Q: The target is the phage tail assembly chaperone protein (TAC) from Salibacterium: MAKQGKITVNGQEYTVQHPGAMWYLELNDRHRASNGIPNQAPYARELIEEVVKQPKLSVEDFQEDILGLQEAVKAIERFLGERPNQGTTESDRGKGLETDSE

The starting nanobody, numbered sequentially along its chain, is: QVQLQESGGGLVQPGGSLRLSCAASGSTFSILAMGWYRQAPGKQRELVAAIFSGGGTDYADSVKGRFTISRDNAKNTVYLQMNSLKPEDTAVYYCTAVLFFSPTLYWGQGTQVTVSS

Here is the predicted structure of the unmutated complex.
């Protein structure tokens, strides 16, 4: 079962779920145009739709609030990069070598 | 901006093992995820293993149970331990990284892995 967490966007709390590291790298790979220019809008849409579980959140909910959308993506990415506690996720059991406090 | 340097590739017999390393330098505090792609001649590249900066890992079905991705955060280095190697694992292996707040994939130059008797 994938790990869940919480994020706050525009004062509203959302339940989020890790999408898996393979899925995340593939997301970044498939949202590049053939000329190498990133397709940021499809990236944000898919990221929000996959990671945010309850309440539902969509890119359309931000309308003209570009900063709010950017903050949502940032909050999701911080969640993805959070260091797990000892006892680790199922996919990470016994495989980590070290952690680094920064 | 990050730079990625792979090492550890080579020739190995079927059933053997190799350990690949990928050292990241530059803006490494910004790394959110790293992974390993591979590309065999005439084929499209495929992602085989990935890891988040916080330690969560995931694998392609074709390598689960045989490959292990891990990281050393102090060195900004990711490893791919490849066990029980098969001829179909022969490919150039590329390290990749995604930074926080950037949809851009960064790529290493690749390291050749050849599994042959």
């Amino acid at each position: 079962m994938a790990k869940q967490g919480k994020i706050t966007v525009n004062g509203q709390e959302y339940t989020v779920q890790h999408p898996g590291a393979m899925w995340y790298l593939e997301l970044n790979d498939r949202h590049r145009a053939s000329n190498g220019i990133p397709n940021q809008a499809p990236y944000a849409r898919e990221l929000i739709e996959e990671v945010v579980k309850q309440p539902k959140l969509s890119v359309e909910d931000f309308q003209e609030d570009i900063l709010g959308l950017q903050e949502a993506v940032k909050a999701i990415e911080r969640f993805l990069g959070e260091r797990p506690n000892q006892g680790t996720t199922e996919s990470d059991r016994g495989k980590g070598l070290e952690t680094d406090s920064e | 901006q990050v730079q990625l340097q792979e090492s550890g590739g080579g020739l190995v017999q079927p059933g053997g093992s190799l350990r690949l390393s990928c050292a990241a330098s530059g803006s490494t505090f910004s790394i959110l995820a790293m992974g390993w792609y591979r590309q065999a001649p005439g084929k499209q590249r495929e992602l085989v293993a990935a890891i988040f900066s916080g330690g969560g890992t995931d694998y392609a079905d074709s390598v689960k149970g045989r490959f292990t991705i891990s990281r050393d955060n102090a060195k900004n280095t990711v490893y791919l331990q490849m066990n029980s190697l098969k001829p179909e694992d022969t490919a150039v292996y590329y390290c990749t990284a995604v930074l926080f707040f950037s949809p851009t994939l960064y790529w290493g130059q690749g390291t050749q892995v050849t599994v042959s008797s």

A: All structures and binding outcomes here are computed predictions, with no experiment behind them.

Q: In the first round, would changing the binder's phenylalanine 52 to asparagine be a gain or a loss for binding?

A: A large predicted loss. In CDR2, Phe52 lies against the target's His18, Gly20, Ala21, Tyr24 and Leu80. With asparagine, the binder cannot be placed reliably. A short polar amide probably makes a poor cover for this largely nonpolar patch. The starting design remains the template, the best design so far, on which each edit is made.

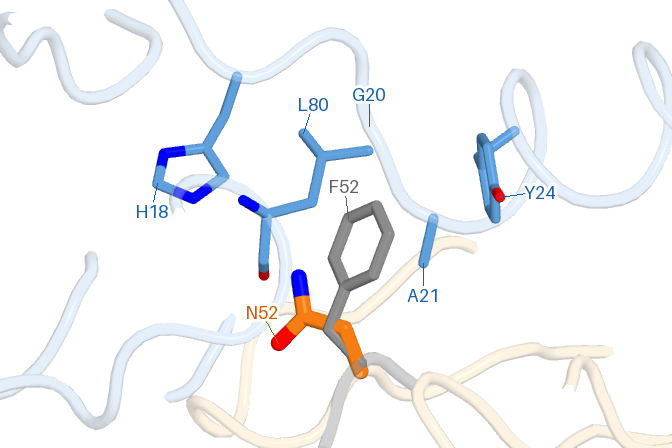
Phenylalanine 52 (gray) to asparagine (orange), overlaid on the template's pose, with the target's His18, Ala21, Tyr24 and Leu80 in blue. Dashes in these pictures mark polar contacts in a single prediction; the description keeps to bonds found in a majority of the models.

Q: How does glycine 55 to isoleucine change affinity?

A: It probably lowers it sharply. Gly55 in CDR2 only grazes the target's Pro84, and the variant has no dependable pose. So slight a contact explains little, but the loop may need glycine's flexibility or lack room for a branched side chain.

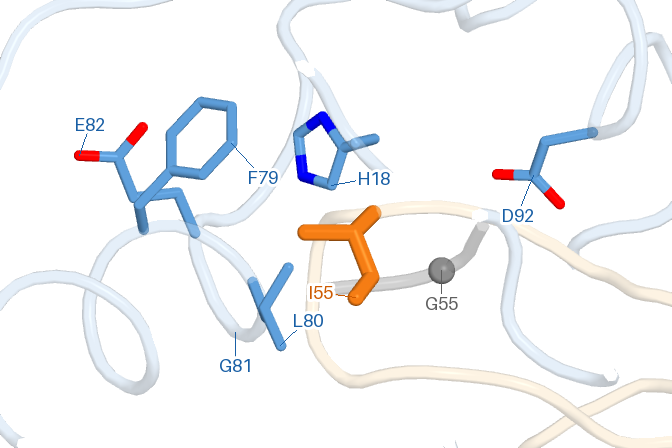
Glycine 55 to isoleucine, overlaid on the template's pose, near the target's Leu80, Gly81 and Glu82.

Q: Rate phenylalanine 52 to glycine as positive, negative or null for affinity.

A: Strongly negative, most likely. Glycine removes the side chain that covers the target's His18, Ala21 and Leu80, and no convincing complex emerges. Taken with asparagine, this suggests the position needs hydrophobic bulk.

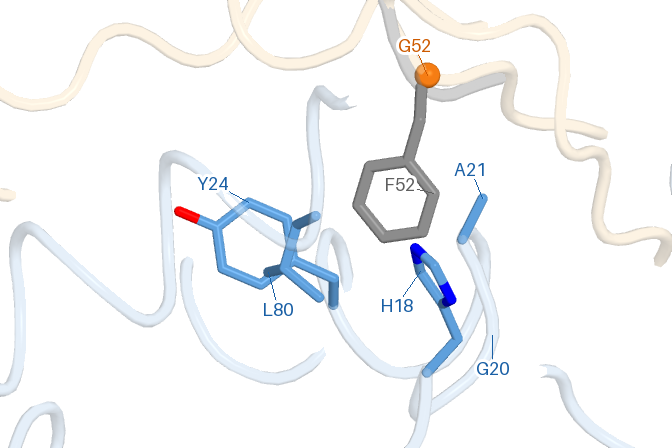
Phenylalanine 52 to glycine, overlaid on the template's pose, with the target's His18, Ala21, Tyr24 and Leu80.

Q: Does alanine 50 to phenylalanine disrupt association with the target?

A: Yes, severely, in the prediction. Ala50 in CDR2 sits against Ala21, Met22 and Leu25 on a target helix, and the variant finds no clear placement. The surface is hydrophobic, but where a methyl group already touches it, a ring probably cannot fit.

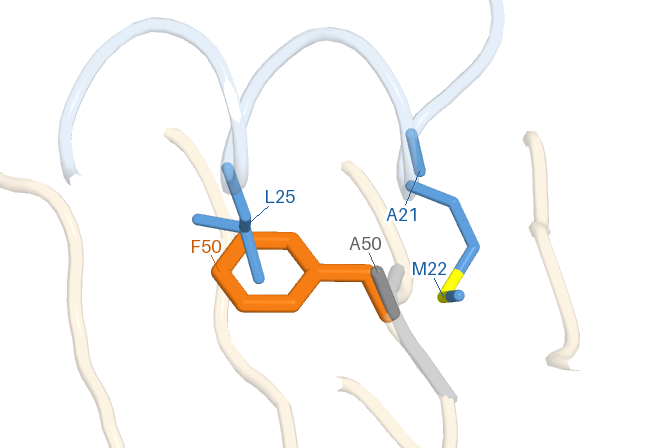
Alanine 50 to phenylalanine, overlaid on the template's pose, facing the target's Ala21, Met22 and Leu25.

Q: Would leucine 32 to tryptophan be a gain or a loss?

A: A large loss is expected. The binder's Leu32, in CDR1, bridges two target helices, touching Tyr24 on one and Glu77 and Leu80 on the other. Tryptophan leaves the pose uncertain, perhaps because its rigid double ring overfills that space.

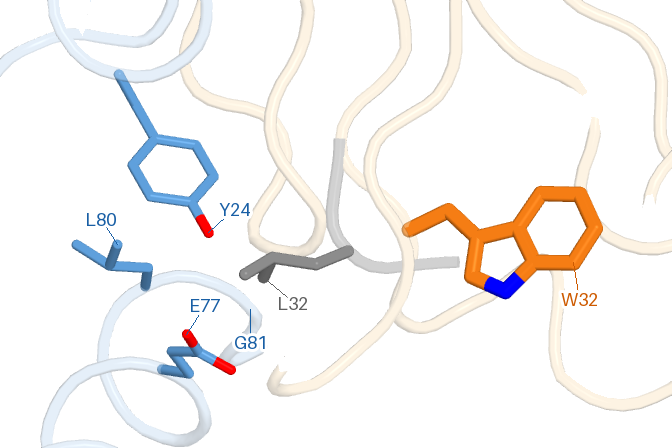
Leucine 32 to tryptophan, overlaid on the template's pose, among the target's Tyr24, Glu77 and Leu80.

Q: What does leucine 105 to isoleucine do to affinity?

A: It probably lowers it greatly. Leu105 in CDR3 rests on the target's Asp29, whereas the variant has no trustworthy pose. That one contact hardly explains such a drop, though branching closer to the backbone may disturb the loop.

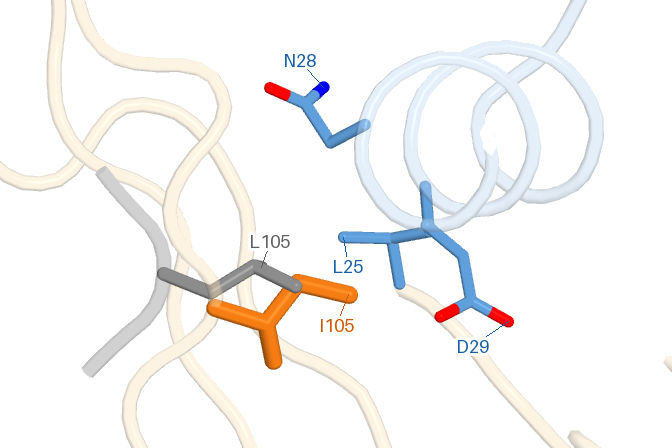
Leucine 105 to isoleucine, with the target's Leu25, Asn28 and Asp29.

Q: Is aspartate 58 to tyrosine positive, negative or null?

A: Very negative, most likely. Asp58 in CDR2 lies against the target's Ala21 and Met22. An aromatic ring might seem suited to those nonpolar neighbors, yet the complex becomes doubtful. A short, polar side chain may fit this spot better.

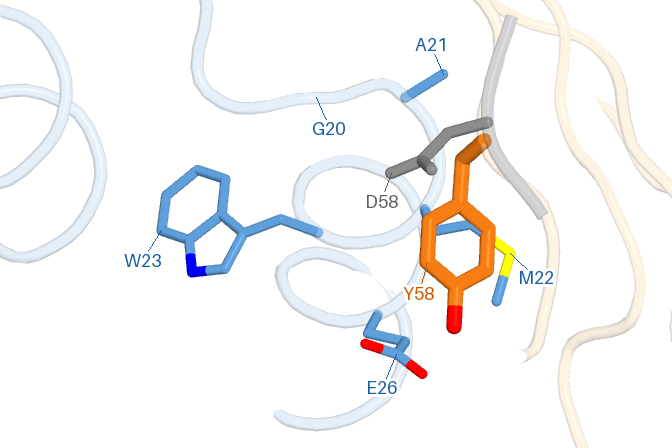
Aspartate 58 to tyrosine, overlaid on the template's pose, near the target's Ala21, Met22 and Glu26.

Q: Does alanine 33 to valine disrupt association?

A: No, it is predicted to promote it. Ala33 in CDR1 touches only the target's Tyr24, while valine reaches Leu25 too. Elsewhere, the binder's Ala50 loses contact with Leu25, and its Phe100 picks up the target's Gly81. The two added methyl groups plausibly fill spare room against the hydrophobic helix face. The Val33 design becomes the template.

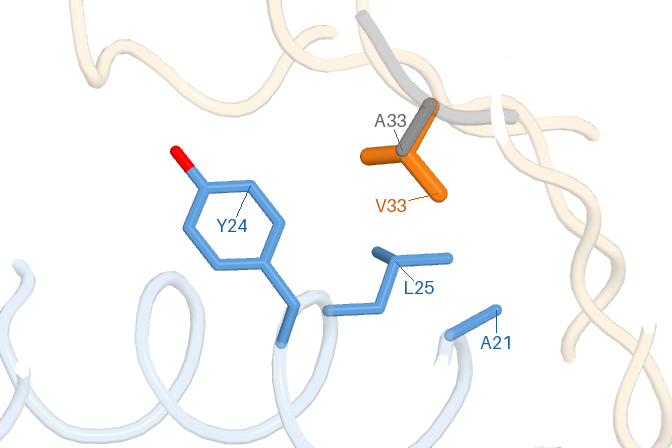
Alanine 33 to valine, against the target's Ala21, Tyr24 and Leu25.

Q: On that template, would phenylalanine 52 to methionine be a gain or a loss?

A: A predicted gain. Methionine keeps the contacts with the target's His18, Ala21 and Leu80 and gives up Gly20 and Tyr24, so the benefit does not come from touching more residues. Unlike asparagine or glycine, it retains hydrophobic bulk, and its flexible chain may settle more comfortably than a ring. The template now carries Val33 and Met52.

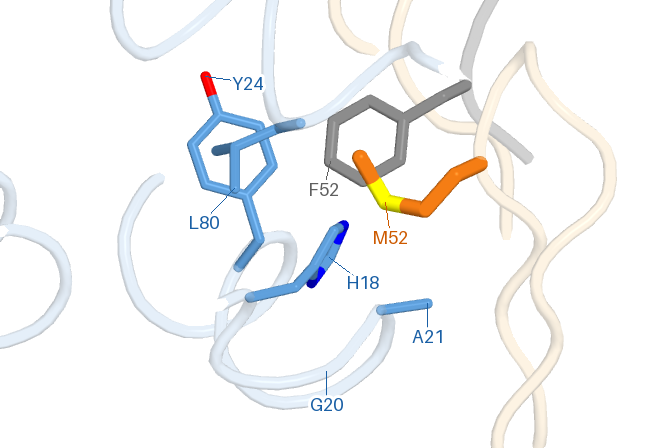
Phenylalanine 52 to methionine, with the target's His18, Gly20, Ala21, Tyr24 and Leu80.

Q: How does leucine 32 to isoleucine change affinity?

A: It probably lowers it steeply. Leucine's fit against the target's Tyr24, Glu77 and Leu80 gives way to an unresolved pose. Isoleucine is just as large and similarly hydrophobic, so shape appears to matter here as well as size.

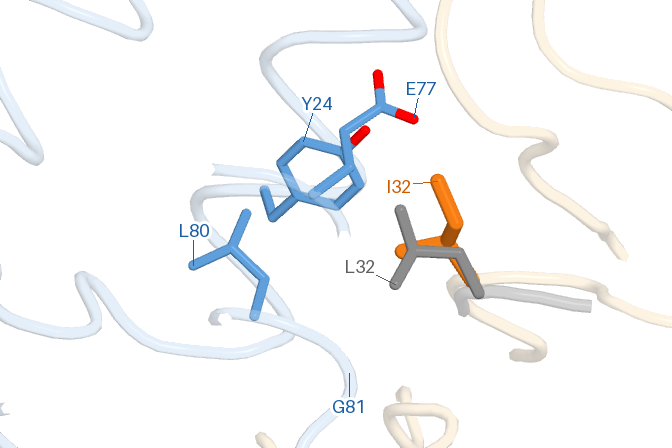
Leucine 32 to isoleucine, overlaid on the template's pose, among the target's Tyr24, Glu77 and Leu80.

Q: Rate proline 103 to isoleucine for affinity.

A: Negative, most likely. Pro103 in CDR3 meets Pro38 in a target loop. Isoleucine keeps that contact and adds the target's Asn39, Gln40 and Tyr43, but the binder shifts. Its Phe100 loses the target's Gly81, and its Leu105 loses the target's Arg32, which it touches in the template. The new contacts apparently do not make up for the displacement.

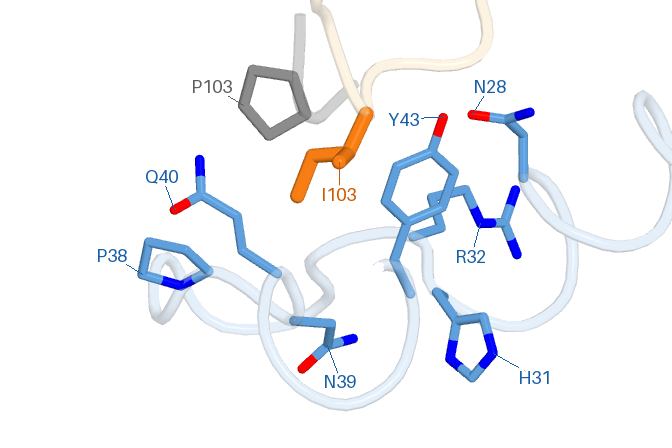
Proline 103 to isoleucine, with the target's Pro38, Asn39, Gln40 and Tyr43.

Q: Does proline 103 to aspartate disrupt association?

A: Yes, and the modelled disruption is large. The contact with the target's Pro38 is replaced by no reliable arrangement at all. Aspartate removes proline's backbone restraint and puts a charge at a nonpolar contact, and either could be costly.

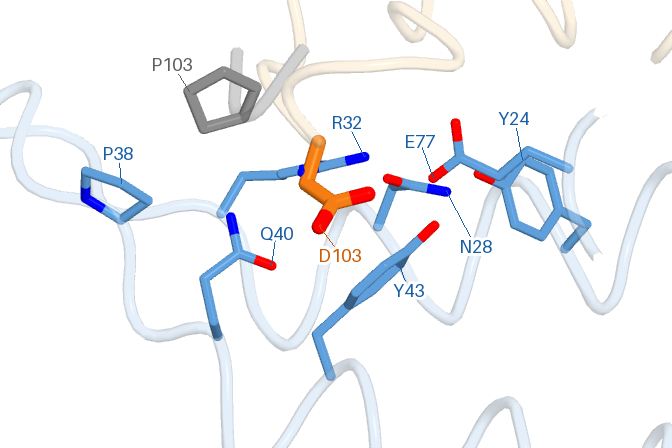
Proline 103 to aspartate, overlaid on the template's pose, near the target's Arg32, Pro38 and Gln40.

Q: Would proline 103 to tyrosine be a gain or a loss?

A: A large computed loss. A tyrosine could in principle stack on the target's Pro38, but this variant has no credible pose. With branched, charged and aromatic replacements all falling short, proline's compact ring probably helps shape CDR3.

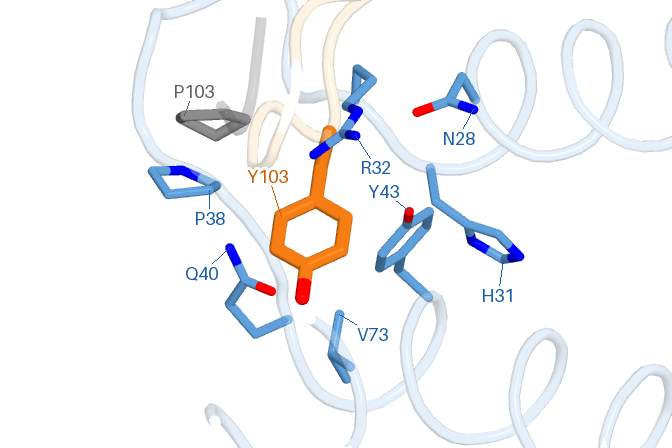
Proline 103 to tyrosine, overlaid on the template's pose, near the target's Pro38, Gln40 and Tyr43.

Q: What does leucine 32 to proline do to affinity?

A: It probably reduces it drastically, and the placement is again uncertain. Proline lacks leucine's reach toward the target's Tyr24, Glu77 and Leu80, and may bend CDR1. Like tryptophan and isoleucine, it seems to be the wrong shape for this gap.

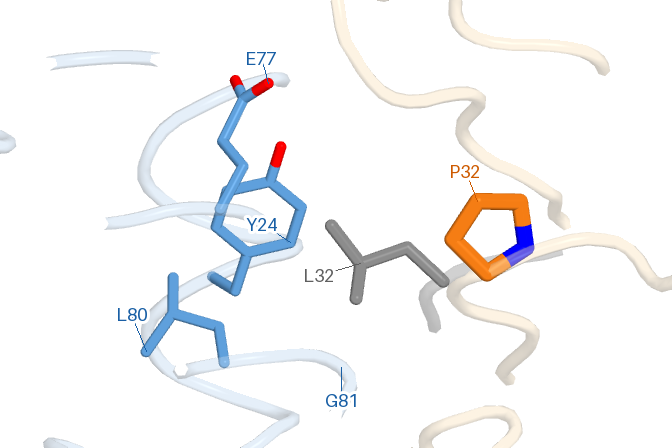
Leucine 32 to proline, with the target's Tyr24, Glu77 and Leu80.

Q: Is aspartate 58 to isoleucine positive, negative or null?

A: Strongly negative, most likely. Aspartate touches the target's Ala21 and Met22, while isoleucine, like tyrosine, yields no firm pose. Added hydrophobic bulk seems unwelcome, although the contacts do not reveal what aspartate contributes.

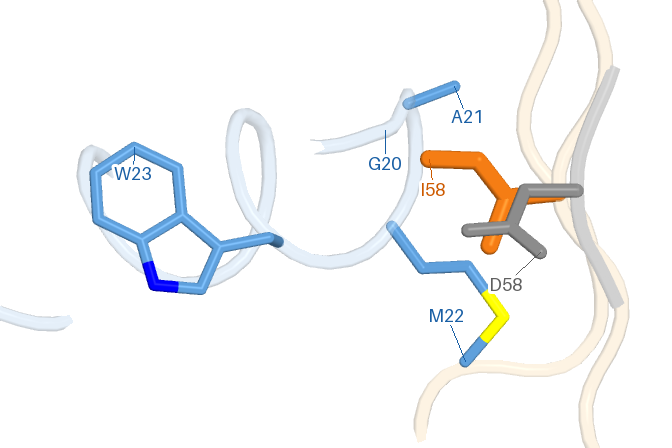
Aspartate 58 to isoleucine, overlaid on the template's pose, near the target's Ala21 and Met22.

Q: Does leucine 105 to proline disrupt association?

A: Yes, it is predicted to weaken it. Proline keeps the target's Arg32 but trades Asp29 for Asn28. The binder's Thr96 and Pro103 gain the target's Leu25 and Tyr43, respectively, but framework Tyr37 loses both its hydrogen bond and its packing with the target's Asp29. That loosening around Asp29 may outweigh the additions.

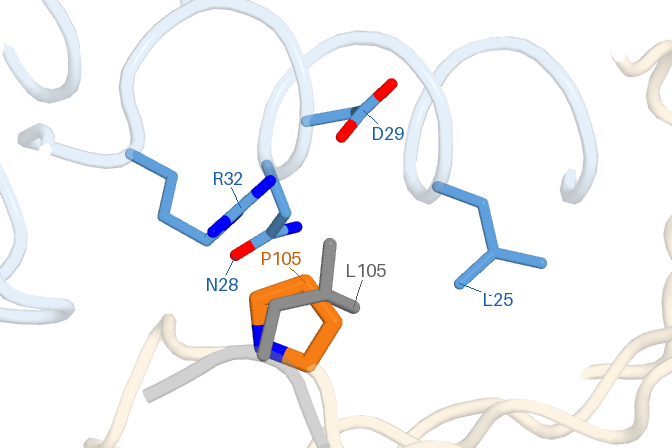
Leucine 105 to proline, with the target's Leu25, Asn28, Asp29 and Arg32.

Q: Would serine 53 to alanine be a gain or a loss?

A: A predicted loss. Ser53 in CDR2 forms a hydrogen bond to the backbone of the target's Gly81, at the end of a helix. Alanine has no hydroxyl and merely brushes that residue, so the missing bond is the likely cause.

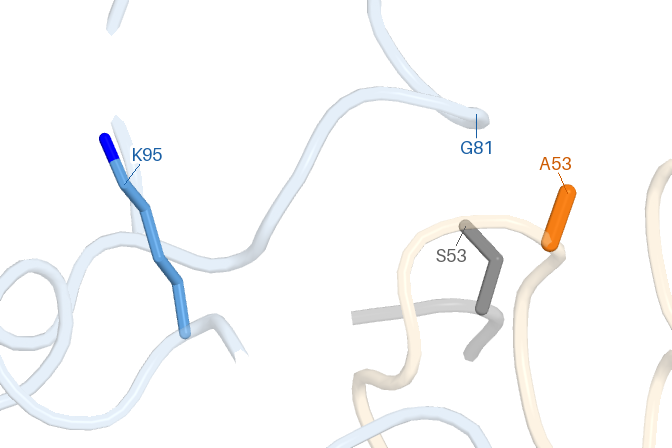
Serine 53 to alanine, with the target's Gly81 and Lys95.

Q: Which design is best overall?

A: The template carrying alanine 33 to valine and phenylalanine 52 to methionine. Its modelled interface is confident, and it is predicted to bind far better than the starting design. Its sequence is: QVQLQESGGGLVQPGGSLRLSCAASGSTFSILVMGWYRQAPGKQRELVAAIMSGGGTDYADSVKGRFTISRDNAKNTVYLQMNSLKPEDTAVYYCTAVLFFSPTLYWGQGTQVTVSS

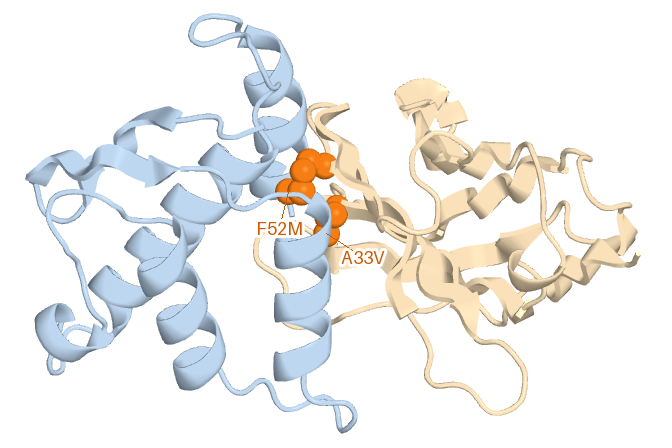
The final complex, with the target pale blue, the binder pale orange, and the Val33 and Met52 side chains as orange spheres.

Q: What does this target want from a binder?

A: The predictions favor closely fitted hydrophobic side chains over the target's helix face around Ala21, Tyr24 and Leu25, and over nearby Leu80. On the binder, that means leucine at 32, valine at 33, a small residue at 50 and a flexible nonpolar methionine at 52. Framework Leu47, never varied, adds cover over the target's Met22, Leu25 and Glu26.

Polar contacts anchor this patch. The binder's Ser53 hydroxyl and Gly54 backbone hydrogen-bond to the target's Gly81, while its Tyr37 and Arg45 hold the target's Asp29 through a hydrogen bond and a salt bridge. In CDR3, Phe100 and Phe101 lie against the target's Glu77. Of these binder residues, only Ser53 is tested directly.

The predictions also favor keeping the binder's Gly55, Asp58, Pro103 and Leu105. They argue against rings at 32 or 50, short polar or missing side chains at 52, and hydrophobic bulk at 55 or 58. Even swapping leucine for isoleucine at 32 or 105 is costly in the models, and extra contacts are best avoided when they displace the existing ones.